Biochemist: The surface in question is a helical face, a neighbouring strand and the C-terminal tail of a DUF2007 domain-containing protein from Chloroflexota. The binder is a nanobody, numbered sequentially rather than by an antibody scheme.

The target is: MSTQEQLVAICTARQMEAQIIKGRLESEGIPTLLSYESASLVYGLTIDGLGEVKIMVPAHLAKEAKEILGV

The starting nanobody is: QVQLQESGGGLVQPGGSLRLSCAASGFTFENYQNSWVRQAPGEGREWVSDIDPDGGTTFYADSVKGRFTIARDNVKNTLYLLMDSLKSDDTAVYYCARWNPREPGDLKLISYHWGQGTQVTVSS

Structure prediction before any mutation:
Amino acid sequence: MSTQEQLVAICTARQMEAQIIKGRLESEGIPTLLSYESASLVYGLTIDGLGEVKIMVPAHLAKEAKEILGV
Amino acid sequence: QVQLQESGGGLVQPGGSLRLSCAASGFTFENYQNSWVRQAPGEGREWVSDIDPDGGTTFYADSVKGRFTIARDNVKNTLYLLMDSLKSDDTAVYYCARWNPREPGDLKLISYHWGQGTQVTVSS
């Protein structure tokens, strides 16, 4: 059986929204990983609204995840 | 401009009930999915419930299933959360949220419009 878990990005969001989206997808049984930009770790200085997080899901669940989020 | 205004929070004993309301204005409310999200002291925001634009499909976090009911009134442009069997773990600021409209496309940024929140405190 195929065991390779291929993660694909389906959307991006700021940090707060990303946590909410992860909770929503996981409530539907879709494993979700948040992928952070390393530049958003700059100490003491964040560019407001630019700390985007990629919402990553298994490729075989990407269509369902997009339908749930309306993307 | 888009506005979401929550009300109906308060202090309640465990096992009690509250109904939260969210008055929406500045957009065509019936075209949007809406959500309730809560934030307990010292924690991040936690998704609670969603309702599709026509109110026909509803979704709940496992922690609230069977106790909370989301509803909407597209004539009055109002979102509701009926909370029953409240527990101390439900203590939080509750936010009404609307997803921003998105066109189809690669790696679109999702964001929300947020209300100011209403405090719910469940305390014995």

Structural biologist: Everything I say about structures and binding comes from computed predictions, not measurements.

Biochemist: Taking that nanobody as the baseline, does the p.Lys108Arg + p.Leu109Tyr mutant outperform it?

Structural biologist: No, they are predicted to perform alike. In the binder's CDR3 loop, position 108 keeps its positive charge and 109 becomes aromatic. Neither design has a reliable placement on the target, and the baseline stays.

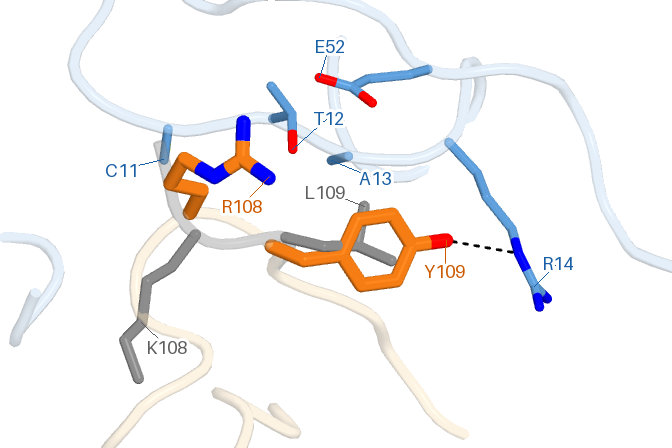
The p.Lys108Arg + p.Leu109Tyr mutations, with old side chains gray, new ones orange, and target Cys11, Thr12, Ala13, Arg14 and Glu52 blue. These views use one predicted model apiece and draw its polar contacts as dashes; the text follows the consensus of the predictions, so the two can differ.

Biochemist: Does p.Asp50Gly + p.Phe59Ile + p.Leu109Asn reduce affinity?

Structural biologist: Yes, predicted affinity decreases. CDR2 loses a negative charge and an aromatic ring, while a CDR3 leucine turns polar. With no dependable binding orientation before or after, contacts cannot explain the decline.

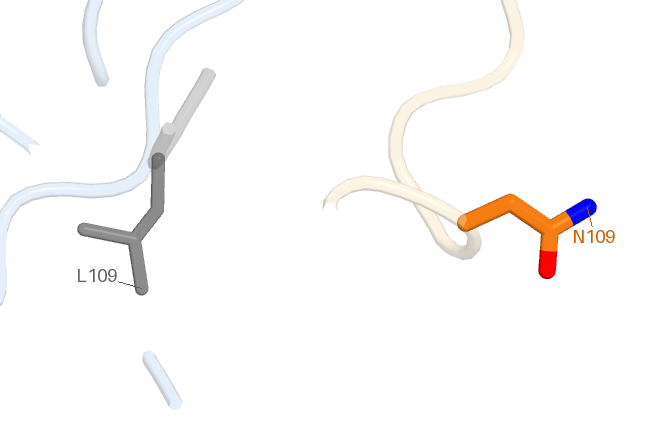
The p.Leu109Asn site, with the old binder laid onto the new pose.

Biochemist: What is the effect of p.Trp99Tyr + p.Tyr112Val?

Structural biologist: Negative, by prediction. Both CDR3 side chains shrink, and position 112 loses its ring. The docking remains uncertain, so I cannot point to a lost interaction.

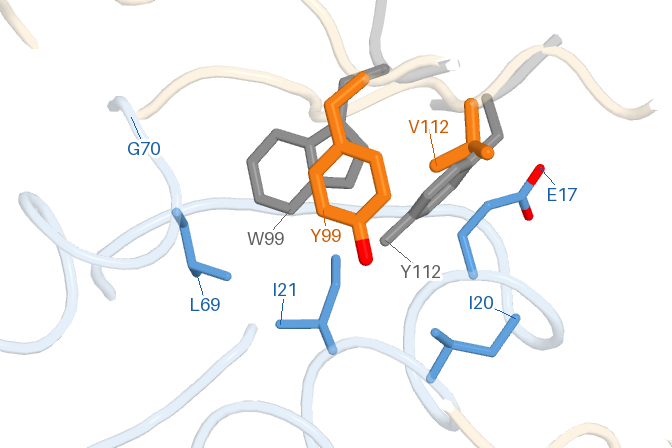
The p.Trp99Tyr + p.Tyr112Val sites with target Glu17, Ile20, Ile21, Leu69 and Gly70.

Biochemist: Evaluate p.Gln33Trp + p.Ile110Leu + p.Tyr112Asn: better binder, worse, or equivalent?

Structural biologist: A worse binder, as modelled. CDR1 gains a bulky ring, while in CDR3 one side chain changes its branching and another becomes small and polar. Again there is no trustworthy interface to interpret, and the starting sequence remains the baseline.

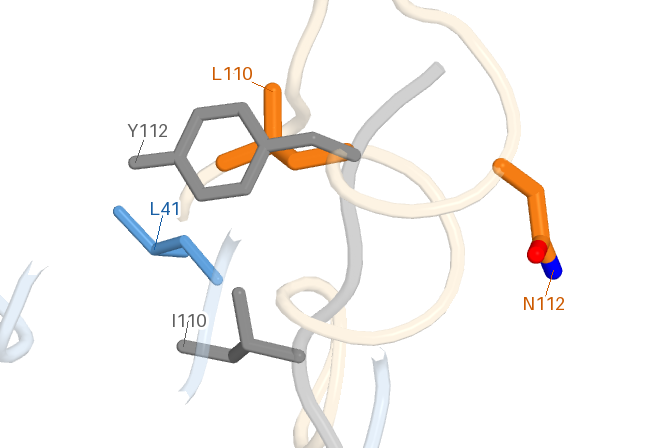
The p.Ile110Leu + p.Tyr112Asn sites with target Leu41, the old binder laid onto the new pose.

Biochemist: Could p.Pro101Ile + p.Lys108Asp + p.Leu109Glu boost binding?

Structural biologist: Yes, predicted binding improves greatly, and the nanobody now takes a definite position. In CDR3, Ile101 and Asp108 both rest against the target's terminal Val71. Asp108 also makes a backbone-to-backbone hydrogen bond with target Thr12 in the strand, which binder Glu109 only grazes. Replacing proline may free the loop while supplying a hydrophobic partner for the valine, but the three contributions cannot be separated. All three enter the baseline.

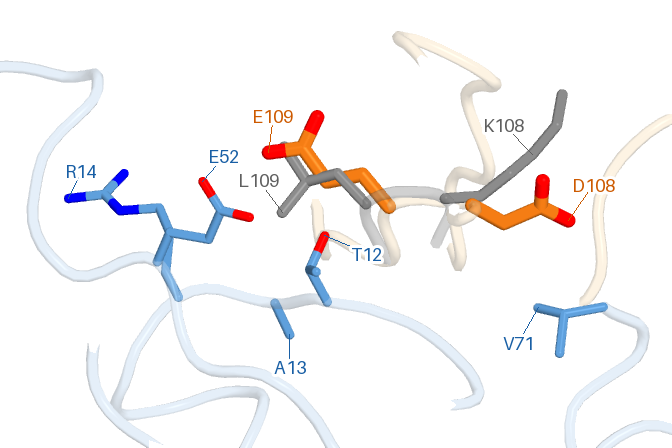
The p.Lys108Asp + p.Leu109Glu sites with target Thr12, Ala13, Arg14, Glu52 and Val71.

Biochemist: Does p.Trp99Arg + p.Glu103Pro bind more tightly or more loosely than that baseline?

Structural biologist: More tightly, in the prediction, so both CDR3 mutations are kept. Binder Trp99 lies against target Leu69 and hydrogen-bonds to its backbone, whereas Arg99 bonds to the backbone of target Ile68. Arginine's long, flexible side chain may suit the carbonyls exposed at a helix end. Position 103 has no lasting contact either way, although proline could help by stiffening the loop.

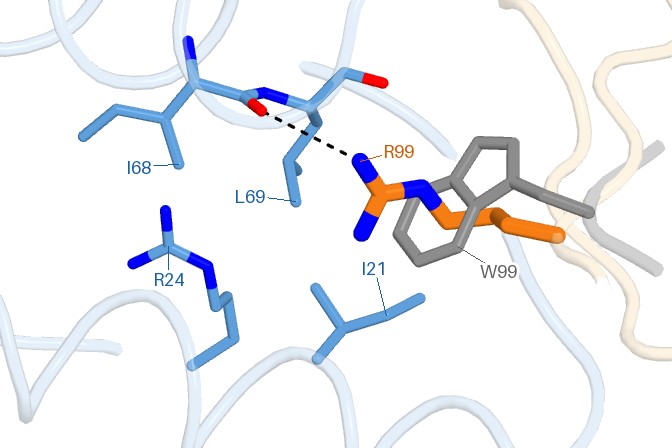
The p.Trp99Arg site with target Ile21, Arg24, Ile68 and Leu69.

Biochemist: Does p.Phe59Leu + p.Ile101Val outperform the baseline?

Structural biologist: No, it is predicted to underperform badly. In CDR2, Phe59 lies against target Arg24, but Leu59 meets target Glu28 instead. Binder Val101 still reaches target Val71, while binder Tyr112 loses its contact with target Ile20. An aromatic face suits arginine, so losing the ring may matter, though the shorter side chain at 101 could share the blame.

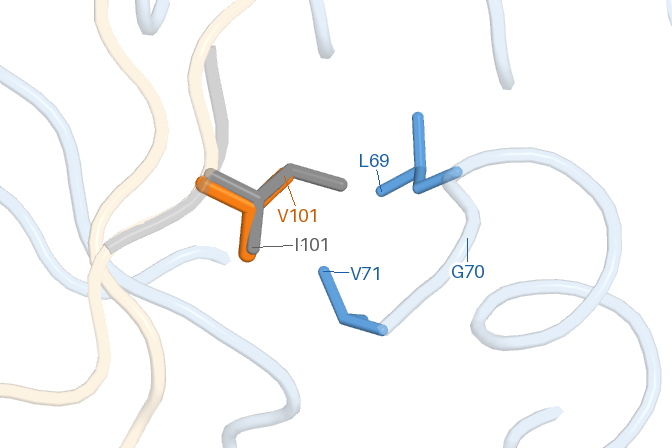
The p.Ile101Val site with target Leu69, Gly70 and Val71.

Biochemist: Does p.Ile101Val + p.Tyr112Glu reduce affinity?

Structural biologist: Yes, computed affinity falls sharply, and the mutant has no reliable placement. In the baseline's CDR3, Ile101 touches target Val71, and Tyr112 covers Glu17 and Ile20 on a target helix. Glutamate would remove that cover and put a negative charge near another, a plausible cost alongside the trimming of 101.

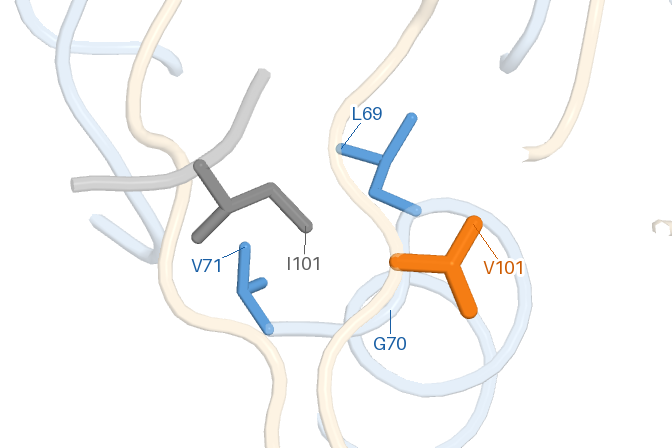
The p.Ile101Val site with target Leu69, Gly70 and Val71, the mutant laid onto the earlier pose.

Biochemist: What is the effect of p.Ile101His + p.Tyr112Arg?

Structural biologist: Negative, and strongly so in the prediction. The binding orientation becomes uncertain. Arginine could in principle pair with target Glu17, but both replacements are more polar and may be poor partners for target Val71 and Ile20.

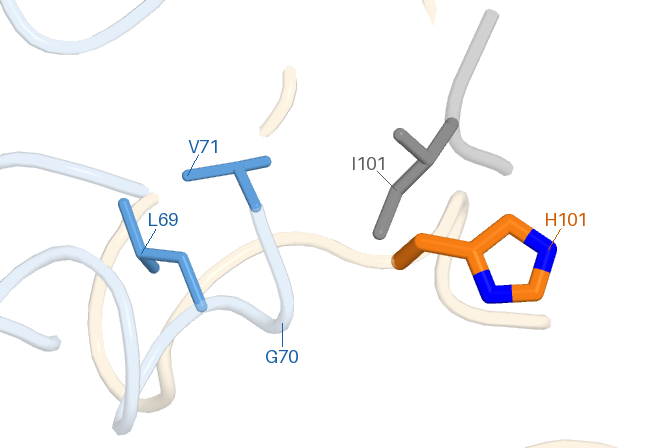
The p.Ile101His site with target Leu69, Gly70 and Val71, the mutant superimposed on the earlier pose.

Biochemist: Evaluate p.Ile101Val + p.Tyr112Lys: better, worse, or equivalent?

Structural biologist: A far worse binder, as computed, with no convincing docked arrangement. A charge complementary to target Glu17 apparently cannot make up for losing the ring over target Ile20 and shortening the side chain beside Val71. Valine at 101 has not appeared alone, so its own cost is unclear.

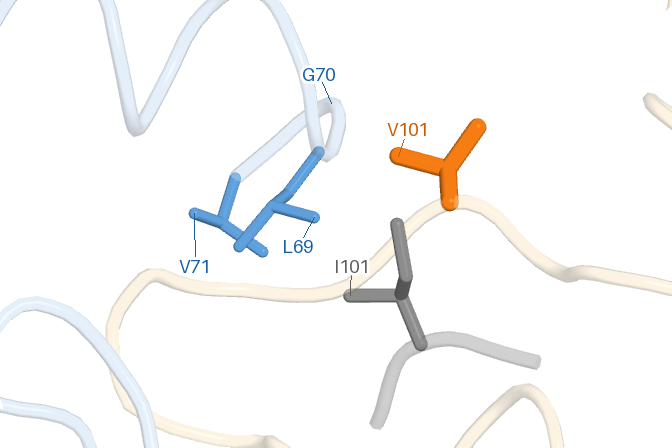
The p.Ile101Val site with target Leu69, Gly70 and Val71, the mutant overlaid on the earlier pose.

Biochemist: Could p.Ile101Phe + p.Tyr112Phe boost binding?

Structural biologist: No, it is expected to reduce binding greatly. Binder Phe101 contacts target Gly70 as well as Val71, but binder Phe112 keeps only target Glu17, losing Ile20. Binder Leu107 also parts from target Ile10. Perhaps the extra bulk at 101 displaces the loop, gaining a local contact at the expense of others.

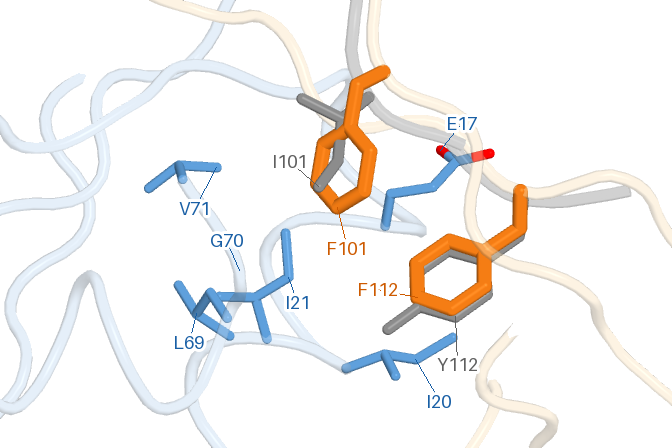
The p.Ile101Phe + p.Tyr112Phe sites with target Glu17, Ile20, Ile21, Leu69, Gly70 and Val71.

Biochemist: Does p.Glu109Lys + p.Ile110Thr bind more tightly or more loosely?

Structural biologist: Much more loosely, by prediction, and its position on the target is no longer clear. Binder Ile110 nestles among target Cys11, Ile21, Leu69 and Val71 and shares a backbone hydrogen bond with target Thr12. Smaller, polar threonine probably suits that hydrophobic pocket poorly. Binder Glu109 only brushes target Thr12, but its charge reversal may contribute too. The baseline stands.

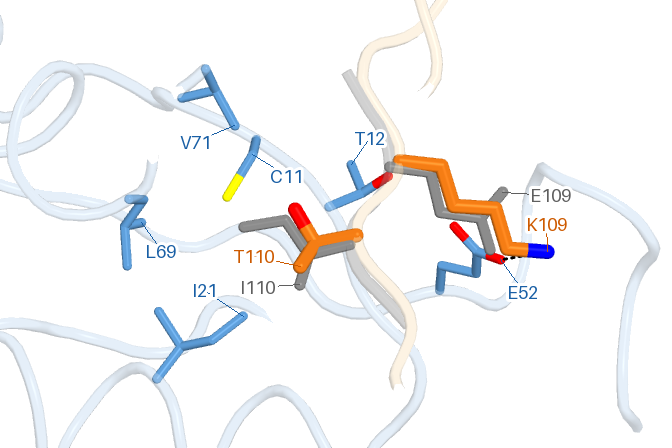
The p.Glu109Lys + p.Ile110Thr sites with target Cys11, Thr12, Ile21, Glu52, Leu69 and Val71.

Biochemist: Does p.Pro104Ser + p.Asp108Ala outperform the baseline?

Structural biologist: Yes, it is predicted to, and both CDR3 mutations carry forward. Like the aspartate, Ala108 touches target Val71 and bonds through its backbone to target Thr12. Position 104 has no persistent contact before or after. Those contacts leave the gain unexplained.

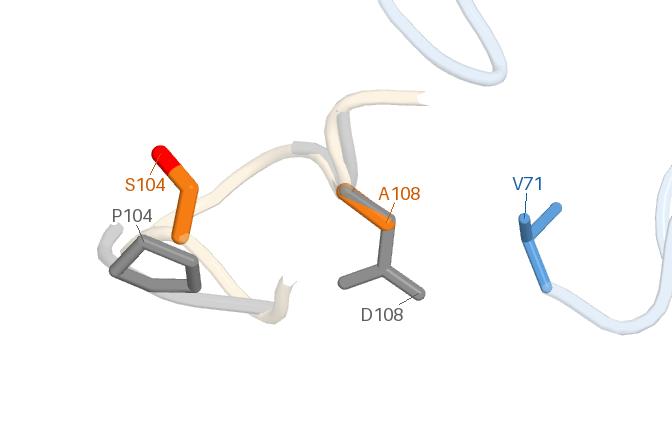
The p.Pro104Ser + p.Asp108Ala sites with target Val71.

Biochemist: Does p.Gln33Val + p.Ala108Ser + p.Tyr112Phe reduce affinity from this new baseline?

Structural biologist: No, predicted affinity seems steady, so none is adopted. Binder position 33 loses a glancing contact with target Ile68, while binder Arg99 gains a hydrogen bond to that residue's backbone, a bond this baseline lacks. Ser108 retains alanine's contacts. Phe112 still covers target Glu17 and Ile20, suggesting that tyrosine's hydroxyl is dispensable.

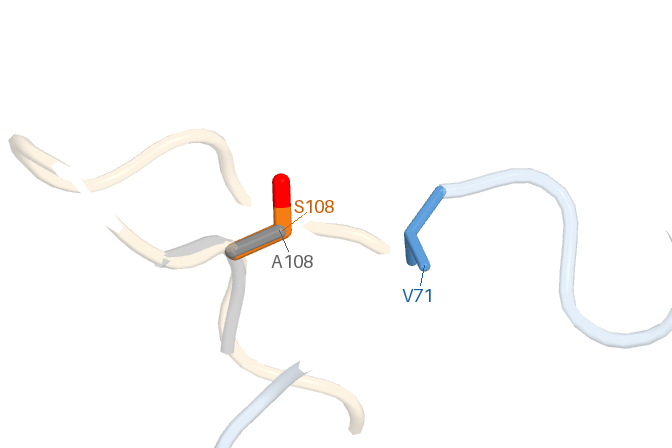
The p.Ala108Ser site with target Val71.

Biochemist: What does p.Asp52Ser + p.Asp54Gly + p.Tyr112Phe do to binding?

Structural biologist: Neutral, as modelled. Neither CDR2 position engages the target consistently, before or after, and Phe112 keeps the contacts with target Glu17 and Ile20. Binder Arg99 gains hydrogen bonds to the backbones of target Ile68 and Leu69, without any clear overall benefit.

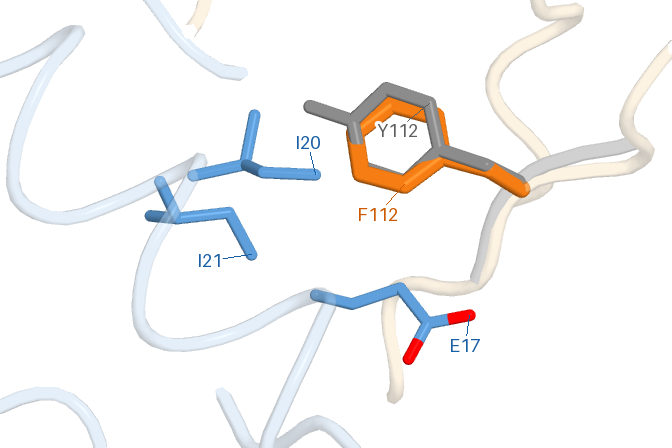
The p.Tyr112Phe site with target Glu17, Ile20 and Ile21.

Biochemist: Evaluate p.Asn31Asp + p.Asp52Ser: better, worse, or equivalent?

Structural biologist: Equivalent, in the prediction. CDR1 gains a negative charge and CDR2 loses one. Neither the old nor the new residues hold a contact with the target, which probably explains the indifference.

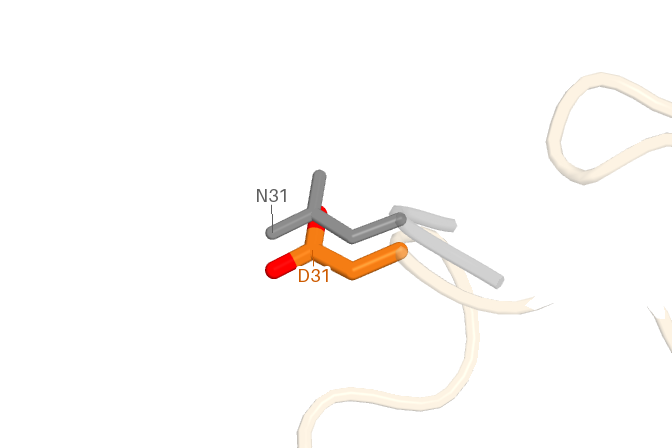
A close-up of the binder's p.Asn31Asp site.

Biochemist: Could p.Gln33Thr + p.Ala108Asp boost binding?

Structural biologist: No, computed binding stays level. Binder Thr33 gives up the faint contact with target Ile68, and Asp108 keeps the interactions with target Thr12 and Val71. Since aspartate returns here without evident cost, I would not credit the earlier gain to alanine alone.

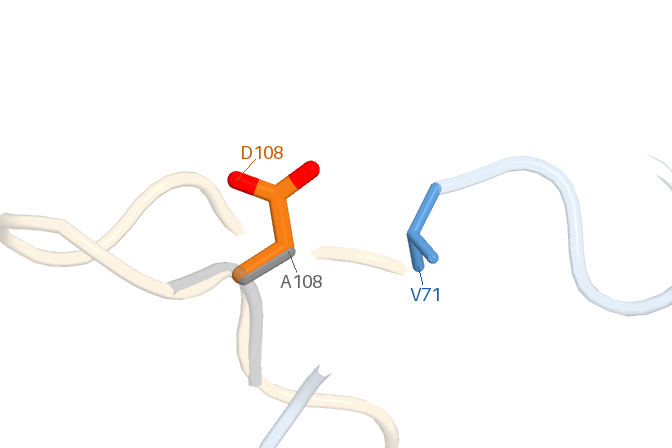
The p.Ala108Asp site with target Val71.

Biochemist: Does p.Gln33Thr + p.Asn100Asp + p.Tyr112Phe bind more tightly or more loosely?

Structural biologist: Neither; it is predicted to bind about as well, and the baseline stays. Binder position 33 again leaves target Ile68, and CDR3 position 100 has no stable contact in either form. Phe112 keeps target Glu17 but loses Ile20, so losing that contact need not be costly by itself.

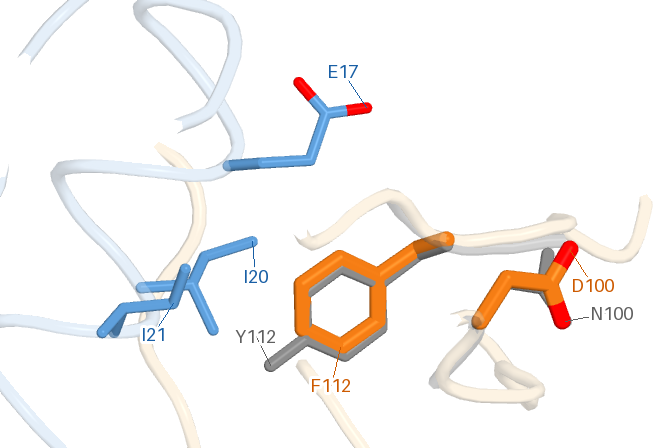
The p.Asn100Asp + p.Tyr112Phe sites with target Glu17, Ile20 and Ile21.

Biochemist: Which design is best overall?

Structural biologist: The one carrying p.Trp99Arg + p.Pro101Ile + p.Glu103Pro + p.Pro104Ser + p.Lys108Ala + p.Leu109Glu, all in CDR3. It is predicted to bind far better than the start, with a confidently modelled interface.

Its sequence is: QVQLQESGGGLVQPGGSLRLSCAASGFTFENYQNSWVRQAPGEGREWVSDIDPDGGTTFYADSVKGRFTIARDNVKNTLYLLMDSLKSDDTAVYYCARRNIRPSGDLAEISYHWGQGTQVTVSS

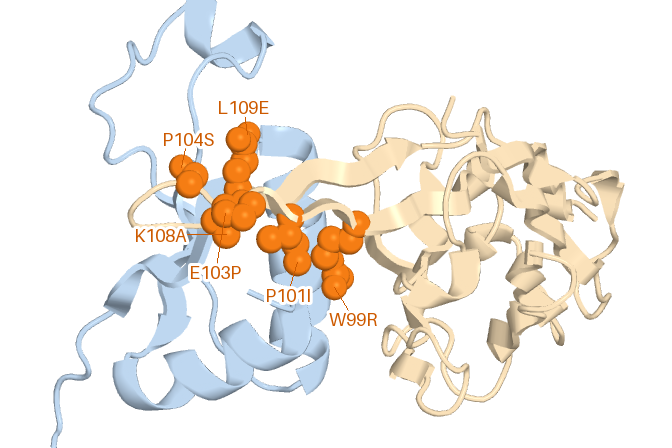
The final complex, with the target pale blue, the binder pale orange, and side chains that differ from the start as orange spheres.

Biochemist: What does this target want from a binder?

Structural biologist: The predictions favor a CDR3 that pairs with the target's strand and covers the hydrophobic surface beside it. Binder positions 108 and 110 make backbone hydrogen bonds with target Thr12, which may be why 108 accommodates alanine, serine or aspartate. Binder Ile110 fills the hydrophobic pocket, Leu107 lies along target Ala9 through Thr12, and Ile101 meets target Gly70 and Val71. At 112, an aromatic ring is favored beside target Glu17 and Ile20.

On the helical face, the binder's framework residues Val37, Arg45, Trp47 and Trp114 surround target Ile20. Target Arg24 forms a salt bridge with binder Asp50 and rests against binder Trp47 and Phe59, suggesting that an acid and aromatic rings suit it. Binder Arg99 is less clear-cut, since its hydrogen bonds come and go and it sits near the like charge of target Arg24.

The predictions argue against resizing Ile101, making 110 polar, putting a charge at 112 or removing the ring at 59, although each warning comes from combined mutations. Binder positions 31, 33, 52, 54 and 100 appear to tolerate the modest substitutions tried, with no sign of a gain.